Mutating a nanobody against an HTH cro/C1-type domain-containing protein

The target is an HTH cro/C1-type domain-containing protein from Alphaproteobacteria: MQNKSKSQTTTNPDWLHNSHAGELLLSEFMEPLGMDAAALAKALGVSARQIQAVIDGDADMDADLDLRLARYFRMSEGFFLGLQLDYELLEAKRVLNGELDRIVPRAA

The starting binder is this nanobody, numbered sequentially along its chain: QLQLVESGGGLVQAGGSLRLSCTASGSTIGMGWFRQGPGKEREFVAYILILIGNTYYADSVKGRFTISRDNAKNTLYLQMNSLKSEDTAVYYCAALAKSRPSAFVWGKGTRVTVSS

Here is the predicted structure of the unmutated complex.
């Protein structure tokens, strides 16, 4: 979970505390139901190691896992991938630290 | 300390329409609706990712409900058409704060009752 947040920087006033989709999976889906990684892995037909890696932030949310989670928790296909996409875009914007301003949009 | 205030719930006849609102007190990166019917667990209804604009809907509401957001008013809407008795529930707004997107912030809920 915290590999990107080993320390925070305050040099960019627009930076955000990002969270991995796995953090949301744990806090908003698993914990309210009293589920640990082993229980969820059994329900999804995947390994507990895979679930633990995702909730720890050591592995990405991928399409296979999104479809299994959406089925189990009765969410939309793509919902959990969307959480991962938001994380990746926010983190990339943080790392880029304004470099996108150097790119001139193609003529409008 | 994002706060969410829902409104727009009420009694409506089956086949009718209702519009729910949820106003956020701060910046969000995603907002949505969940609901809890009598004797049921909380279930997903709809969600919008504000950065990329993707929308997501539970199968039970696709084609009948539309989620949208007014950025100027920092307000989330749920337009509910063709209402059915099974849509009766307390509807909860949920959001991810831009400053702390690691857990949902929840509203107090607004009650929707669909009579036949």
């Amino acid at each position: 979970m915290q590999n990107k947040s080993k320390s925070q920087t305050t040099t960019n006033p627009d930076w955000l505390h990002n969270s991995h989709a796995g953090e949301l999976l744990l806090s908003e889906f698993m914990e309210p139901l009293g589920m640990d990684a082993a229980a969820l892995a059994k329900a999804l037909g995947v390994s507990a190691r895979q679930i633990q890696a995702v909730i720890d932030g050591d592995a990405d949310m991928d399409a296979d896992l999104d479809l299994r989670l959406a089925r189990y928790f009765r969410m939309s296909e793509g919902f959990f991938l969307g959480l991962q996409l938001d994380y990746e875009l926010l983190e990339a914007k943080r790392v880029l630290n304004g470099e996108l301003d150097r790119i001139v949009p193609r003529a409008a | 300390q994002l706060q969410l205030v829902e409104s727009g719930g009420g009694l409506v006849q089956a086949g009718g329409s209702l519009r729910l609102s949820c106003t956020a007190s701060g910046s969000t990166i995603g907002m949505g609706w969940f609901r809890q019917g009598p004797g049921k667990e909380r279930e997903f209804v709809a969600y919008i990712l504000i950065l990329i604009g993707n929308t997501y809907y539970a199968d039970s509401v696709k084609g009948r409900f539309t989620i949208s957001r007014d950025n100027a008013k920092n307000t989330l809407y749920l337009q509910m058409n063709s209402l059915k008795s099974e849509d009766t529930a307390v509807y909860y707004c949920a959001a991810l704060a831009k400053s702390r997107p690691s857990a949902f912030v929840w509203g107090k809920g607004t009650r929707v009752t669909v009579s036949s």

All structures here, and all judgments of whether a mutation strengthens, weakens or preserves binding, are computed rather than measured.

What happens when the binder changes from A to K at position 103? Predicted affinity rises sharply, and this variant becomes the incumbent, the best design so far and the base for further mutations. Like alanine, lysine only grazes target L24, S27 and E28, but the binder settles differently. Its F34 and F44 now meet target F29 and its E41 meets target L33, while its S102 loses a backbone hydrogen bond to target S27. The gain seems to come from this repositioning.

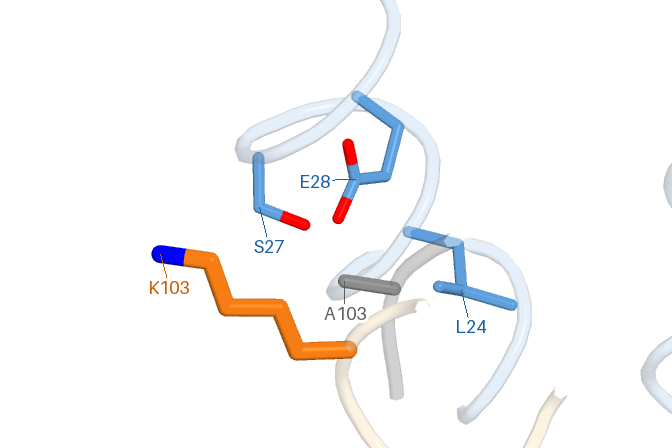
The binder mutation A to K at position 103, with the old side chain in gray, the new one in orange and target L24, S27 and E28 in blue. Each close-up shows one of several predicted models, with close polar atoms joined by dashes; only those that persist from model to model count as bonds in the text.

How does I to R at position 52 fare? It ranks about level with the incumbent and is not kept. Both side chains rest against target L85, so arginine's long carbon stem may simply stand in for isoleucine.

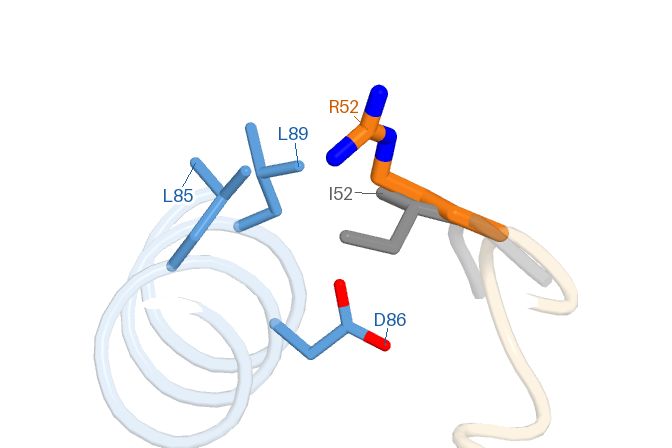
I to R at binder position 52, with target L85, D86 and L89.

What follows from Y to M at position 47 together with Y to W at position 56? The pair is strongly disfavored by the calculation and is dropped. In the incumbent, Y47 lies against target F79 and L83, and Y56 covers target S76, G78 and F79. The variant cannot be placed reliably on the target. Reshaping both neighbors of target F79 may spoil the fit, but neither mutation can be blamed alone.

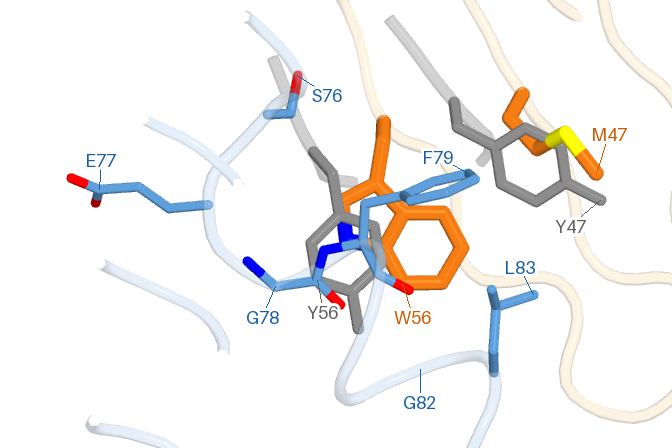
Y to M at binder position 47 and Y to W at position 56, with target S76, G78, F79 and L83.

What if I to R at position 52 is combined with L to I at position 96? Predicted affinity is essentially unchanged, and the incumbent stays. Binder R52 touches target L85 and this time forms a salt bridge with target D86. At binder position 96, isoleucine keeps leucine's contact with target H20 but loses the one with L24. The effects may cancel, or both may be small.

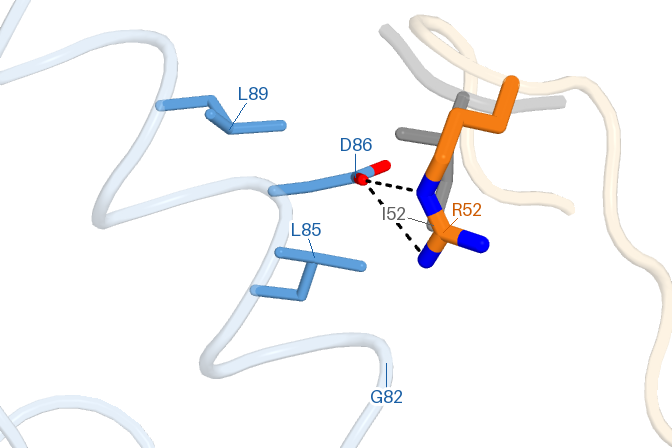
I to R at binder position 52, with target G82, L85, D86 and L89.

Where does a variant with I to D at position 50 and I to N at position 52 rank? It ranks higher, and both mutations are carried forward. Binder D50 retains the backbone hydrogen bond to target D86, while N52 gives up isoleucine's contact with target L85 and finds no lasting partner. Elsewhere, binder Y56 reaches target E77 and binder K98 gains a backbone hydrogen bond to target R94, although some packing is lost, including binder L51 against target L90. Polar side chains may suit this loop better, but the trial does not separate the two.

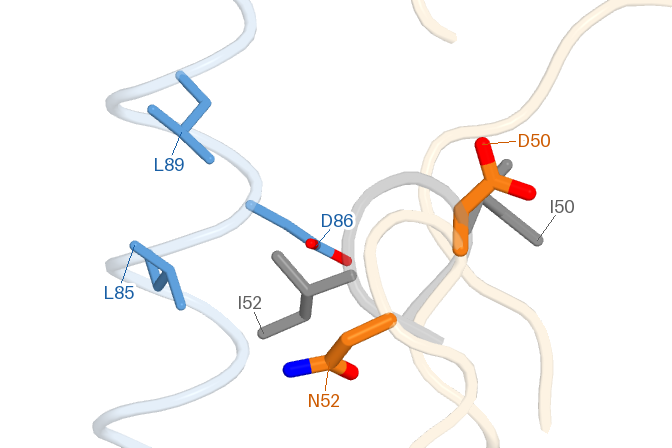
I to D at binder position 50 and I to N at position 52, with target L85, D86 and L89.

What does I to S at position 29 do? The calculation has no real preference, so isoleucine remains. Serine trades a nonpolar contact with target L90 for a hydrogen bond to target D86. Binder K103 gains contact with target S27, but binder D50 and K98 lose their backbone hydrogen bonds to the target. The exchange appears roughly even.

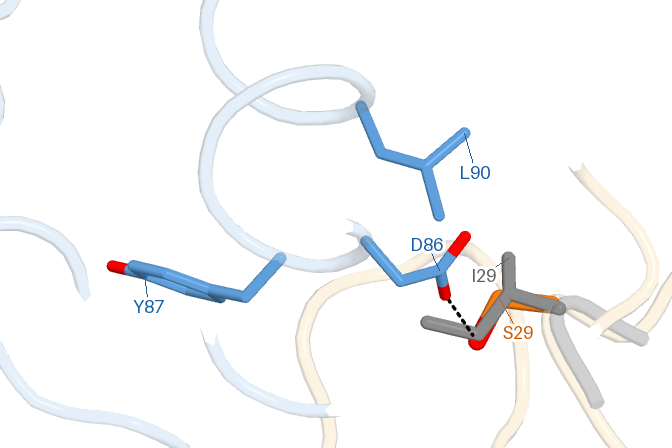
I to S at binder position 29, with target D86, Y87 and L90.

How does the design respond to S to E at position 99? Predicted affinity holds steady, and the mutation is set aside. Serine only brushes target R94. Glutamate could in principle pair with that positive charge, but it makes no persistent contact with the target.

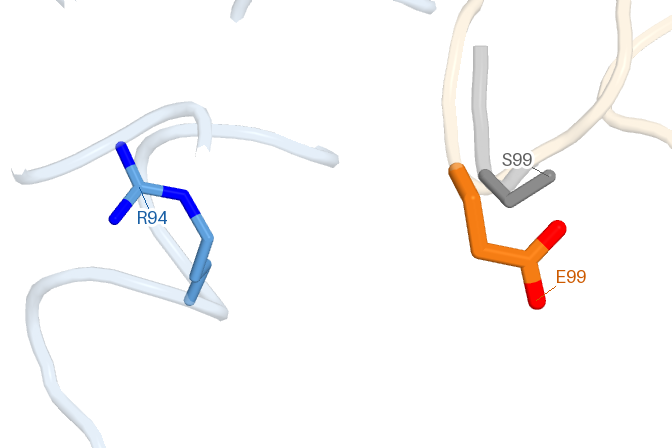
S to E at binder position 99, with target R94.

What comes of L to I at position 96 alongside F to Y at position 104? The variant ranks far lower and is discarded. The incumbent's L96 sits against target H20 and L24, and its F104 holds target E28 through packing and a backbone hydrogen bond. With both replaced, no dependable bound arrangement emerges. Isoleucine at 96 was tolerated in an earlier pairing, which casts suspicion on the tyrosine without isolating it.

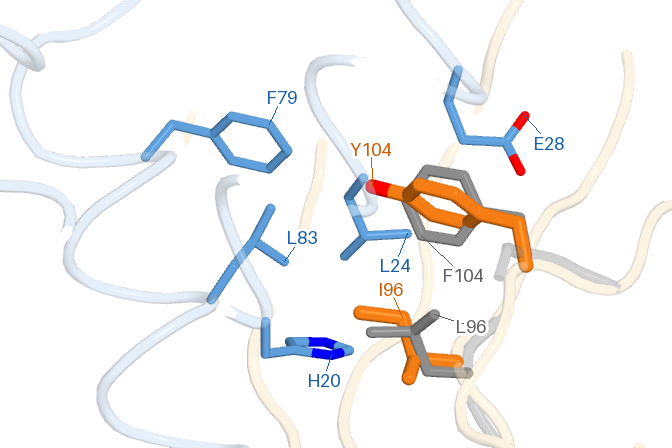
L to I at binder position 96 and F to Y at position 104, overlaid on the incumbent's pose, with target H20, L24, E28, F79 and L83.

What is the effect of Y to I at position 47? Predicted affinity falls, so tyrosine stays. Isoleucine still touches target F79 but no longer reaches L83. Binder F34 also parts from target F29, and binder F44 from target F79. A short, branched side chain probably cannot support this aromatic cluster as a broad ring does.

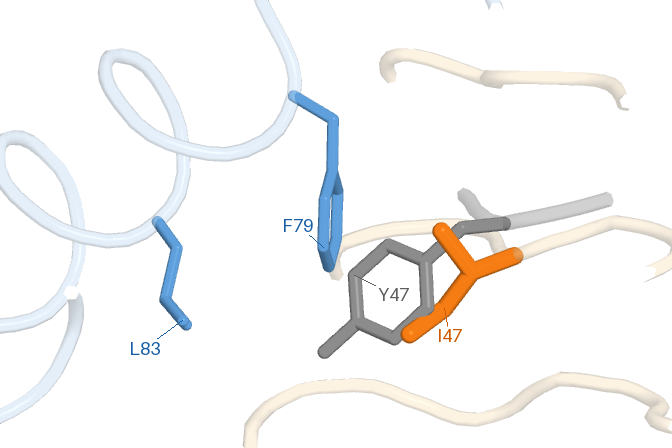
Y to I at binder position 47, with target F79 and L83.

What is the result of L to F at position 49? It is favored by the calculation and joins the incumbent. Leucine meets G82 and D86 on a target helix, and phenylalanine extends that coverage to F79 and L83. Because glycine has no side chain, target G82 plausibly leaves a hollow that the ring fills better. The gain comes even though binder I29 loses its packing with target L90, binder Y47 its contact with target L83, and binder D50 its backbone hydrogen bond to target D86.

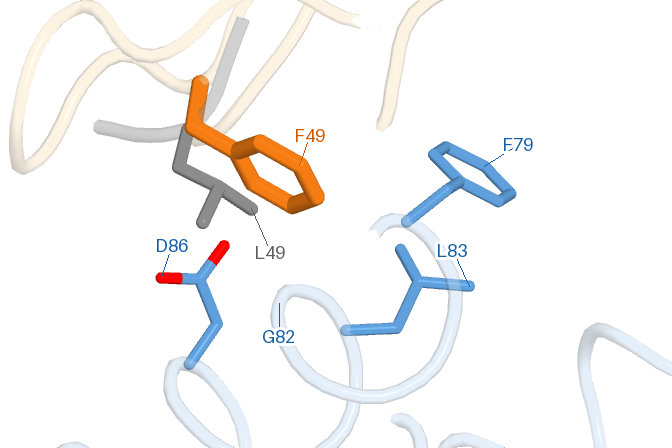
L to F at binder position 49, with target F79, G82, L83 and D86.

How does Y to H at position 56 compare? It ranks lower and is not adopted. Tyrosine lies along the target stretch from S76 to F79. Histidine adds a hydrogen bond to target S76 but covers only S76 and G78, and binder F34, E41 and F44 also lose contacts. The new bond apparently does not repay the surface given up by the smaller ring.

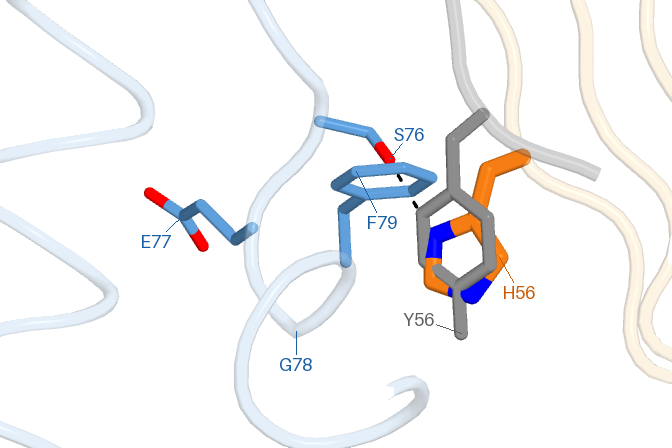
Y to H at binder position 56, with target S76, E77, G78 and F79.

What does F to Y at position 104 do on its own? Predicted affinity falls steeply, and phenylalanine is retained. The incumbent's F104 engages target E28, whereas the variant has no trustworthy placement. Tyrosine adds only a hydroxyl, so the ring tip may occupy a space too tight or too nonpolar for it.

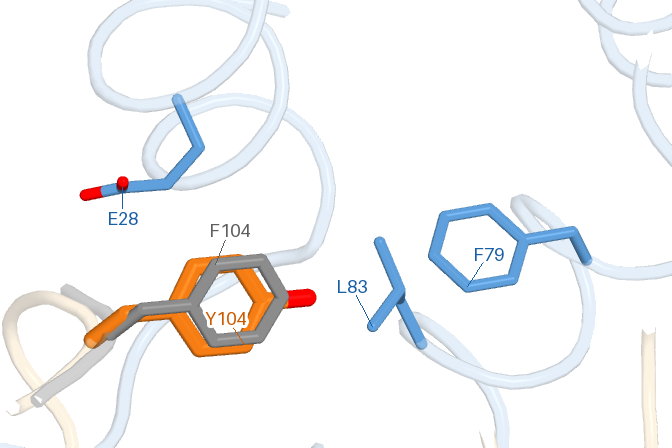
F to Y at binder position 104, with target E28, F79 and L83.

And what of Y to K at position 47? The calculation strongly disfavors it, leaving the incumbent in place. The ring that lay against target F79 is gone, and the modelled complex is too uncertain to read new contacts from. A flexible, charged side chain is probably costly to bury against this hydrophobic patch.

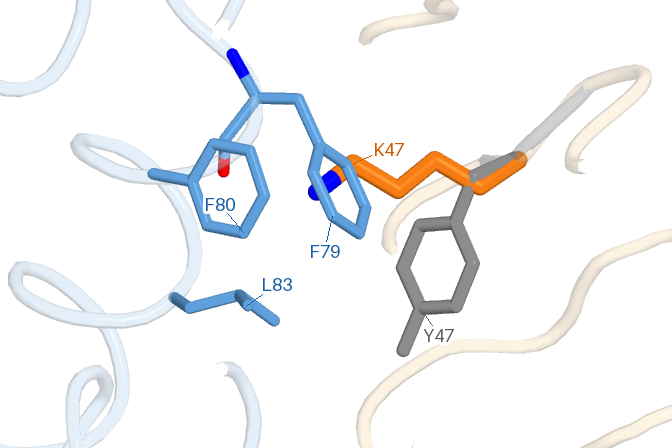
Y to K at binder position 47, overlaid on the incumbent's pose, with target F79, F80 and L83.

How does I to S at position 29 fare on the present incumbent? It ranks higher and is carried forward. Both residues merely skim target D86, so local contacts do not explain the result. Farther away, binder S99 gains a backbone hydrogen bond to target R94, binder P101 meets target L90 and binder K103 meets target S27, while binder S102 leaves target H17. When this mutation was neutral, binder I29 still had packing with target L90 to lose. That went when F49 entered the binder, which may make isoleucine cheaper to replace now.

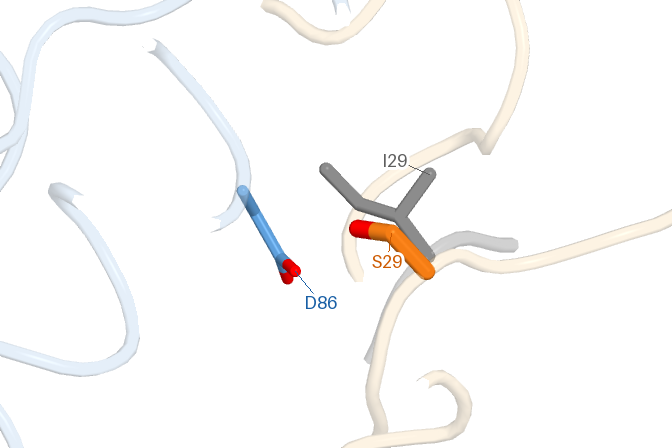
I to S at binder position 29, with target D86.

What happens with D to I at position 50, which restores the starting residue? The ranking hardly moves, and aspartate stays. Neither side chain holds a stable contact with the target. This hints that binder N52 mattered more in the earlier paired gain, although the surrounding design has since changed.

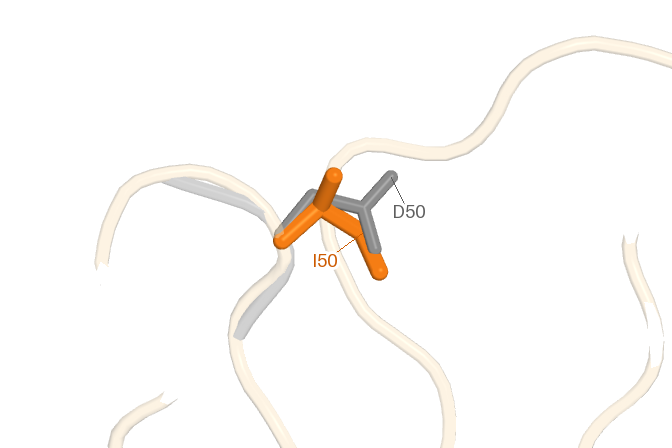
D to I at binder position 50, with no target residue near enough to be drawn.

What does F to Y at position 104 do now that the binder carries S29? It again ranks far lower and is rejected. Tyrosine preserves the packing and backbone hydrogen bond with target E28, but the binder shifts. Its S99, R100 and P101 lose contacts with target R94, W15 and N18, respectively. Making room for the hydroxyl seems to disturb the preceding loop.

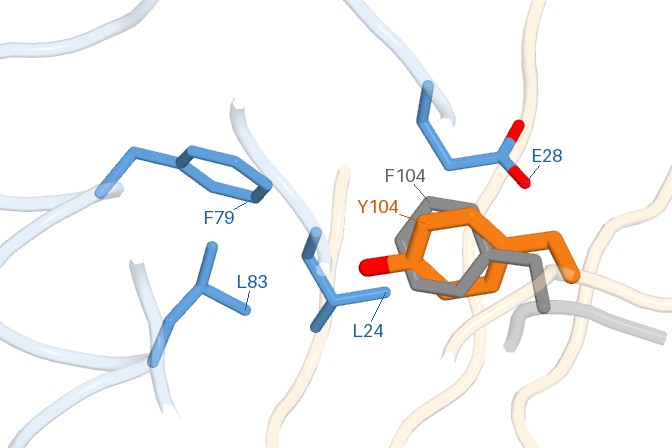
F to Y at binder position 104, with target L24, E28, F79 and L83.

Where does S to F at position 99 leave the design? Predicted affinity is about the same, so serine remains. Both residues bond to target R94 through the backbone. With glutamate also neutral here, the side chain appears to matter little.

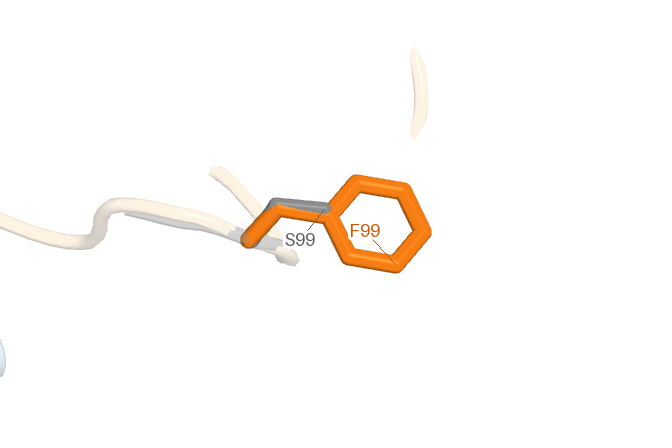
S to F at binder position 99, with no target residue near enough to be drawn.

What follows from L to F at position 96? Predicted affinity falls by a large margin, and leucine is kept. Phenylalanine still touches target L24, but binder S99 loses its backbone hydrogen bond to target R94 and binder P101 leaves target N18. Since the similarly sized isoleucine was tolerated in one pairing, the ring's bulk is a likely cause.

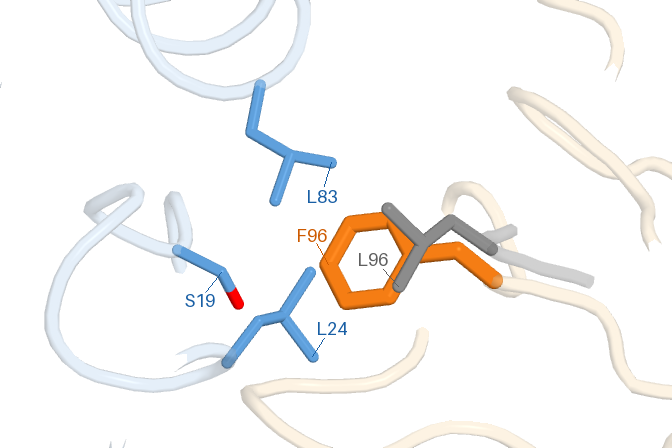
L to F at binder position 96, with target S19, L24 and L83.

How does Y to R at position 47 fare together with Y to W at position 56? The pair is heavily disfavored by the calculation, and both tyrosines stay. In the incumbent they jointly cover target S76 through F79, while the variant finds no convincing way to dock. The result fits the other losses at position 47, but tryptophan's share is unknown because it was not tried alone.

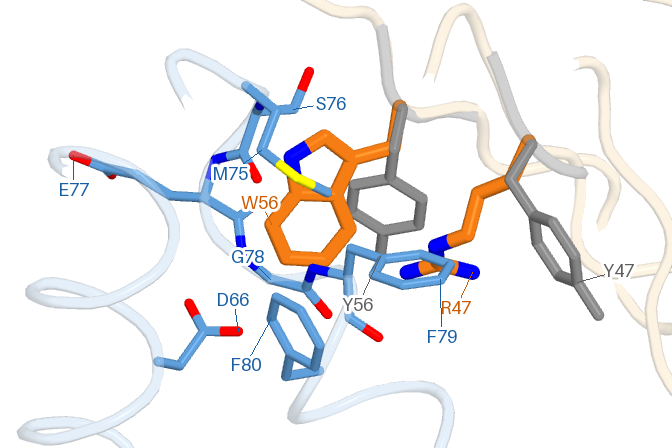
Y to R at binder position 47 and Y to W at position 56, overlaid on the incumbent's pose, with target residues including S76, E77, G78 and F79.

The best design overall ranks far higher than the start. It carries I to S at position 29, L to F at position 49, I to D at position 50, I to N at position 52 and A to K at position 103, and its interface is predicted with confidence.

Its sequence is: QLQLVESGGGLVQAGGSLRLSCTASGSTSGMGWFRQGPGKEREFVAYIFDLNGNTYYADSVKGRFTISRDNAKNTLYLQMNSLKSEDTAVYYCAALAKSRPSKFVWGKGTRVTVSS

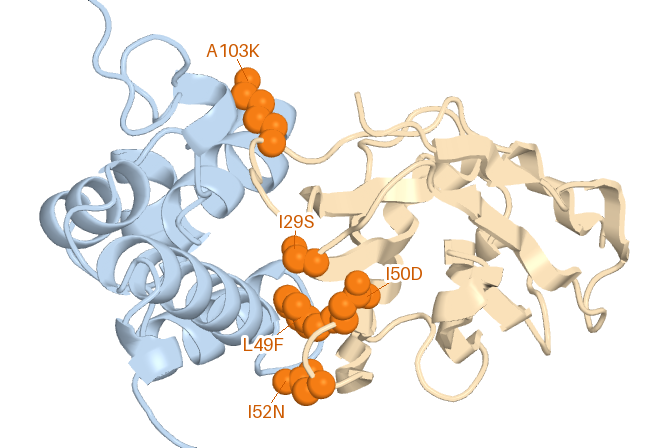
The whole final complex, with the target in pale blue, the binder in pale orange and the side chains that differ from the start as orange spheres.

Against this target, the predictions favor an aromatic cluster around target F79, supplied by binder F44, Y47, F49 and Y56. Phenylalanine is preferred to leucine at 49, where it spreads across the helix over target G82, and tyrosine is preferred at 47 and 56. Nearby, binder Y57 and D59 pair backbone to backbone with target S76 and R74, though no trial tests those positions.

Along the binder loop from 96 to 104, the predictions favor a medium aliphatic side chain at 96 against target L24, phenylalanine at 104 against target E28, and lysine at 103, which brings the largest gain, apparently by changing how the binder sits. At the edge of the interface they favor small polar residues: serine at 29 once F49 is present, and the binder pair D50 and N52. Binder positions 50 and 99 individually tolerate quite different side chains.

The predictions argue against an aliphatic or charged residue at binder position 47, a smaller ring at 56, an aromatic ring at 96 and a hydroxyl on the ring at 104. They also give little reason to trade packing for a hydrogen bond or salt bridge, since the variants making that exchange at the mutated positions rank no higher.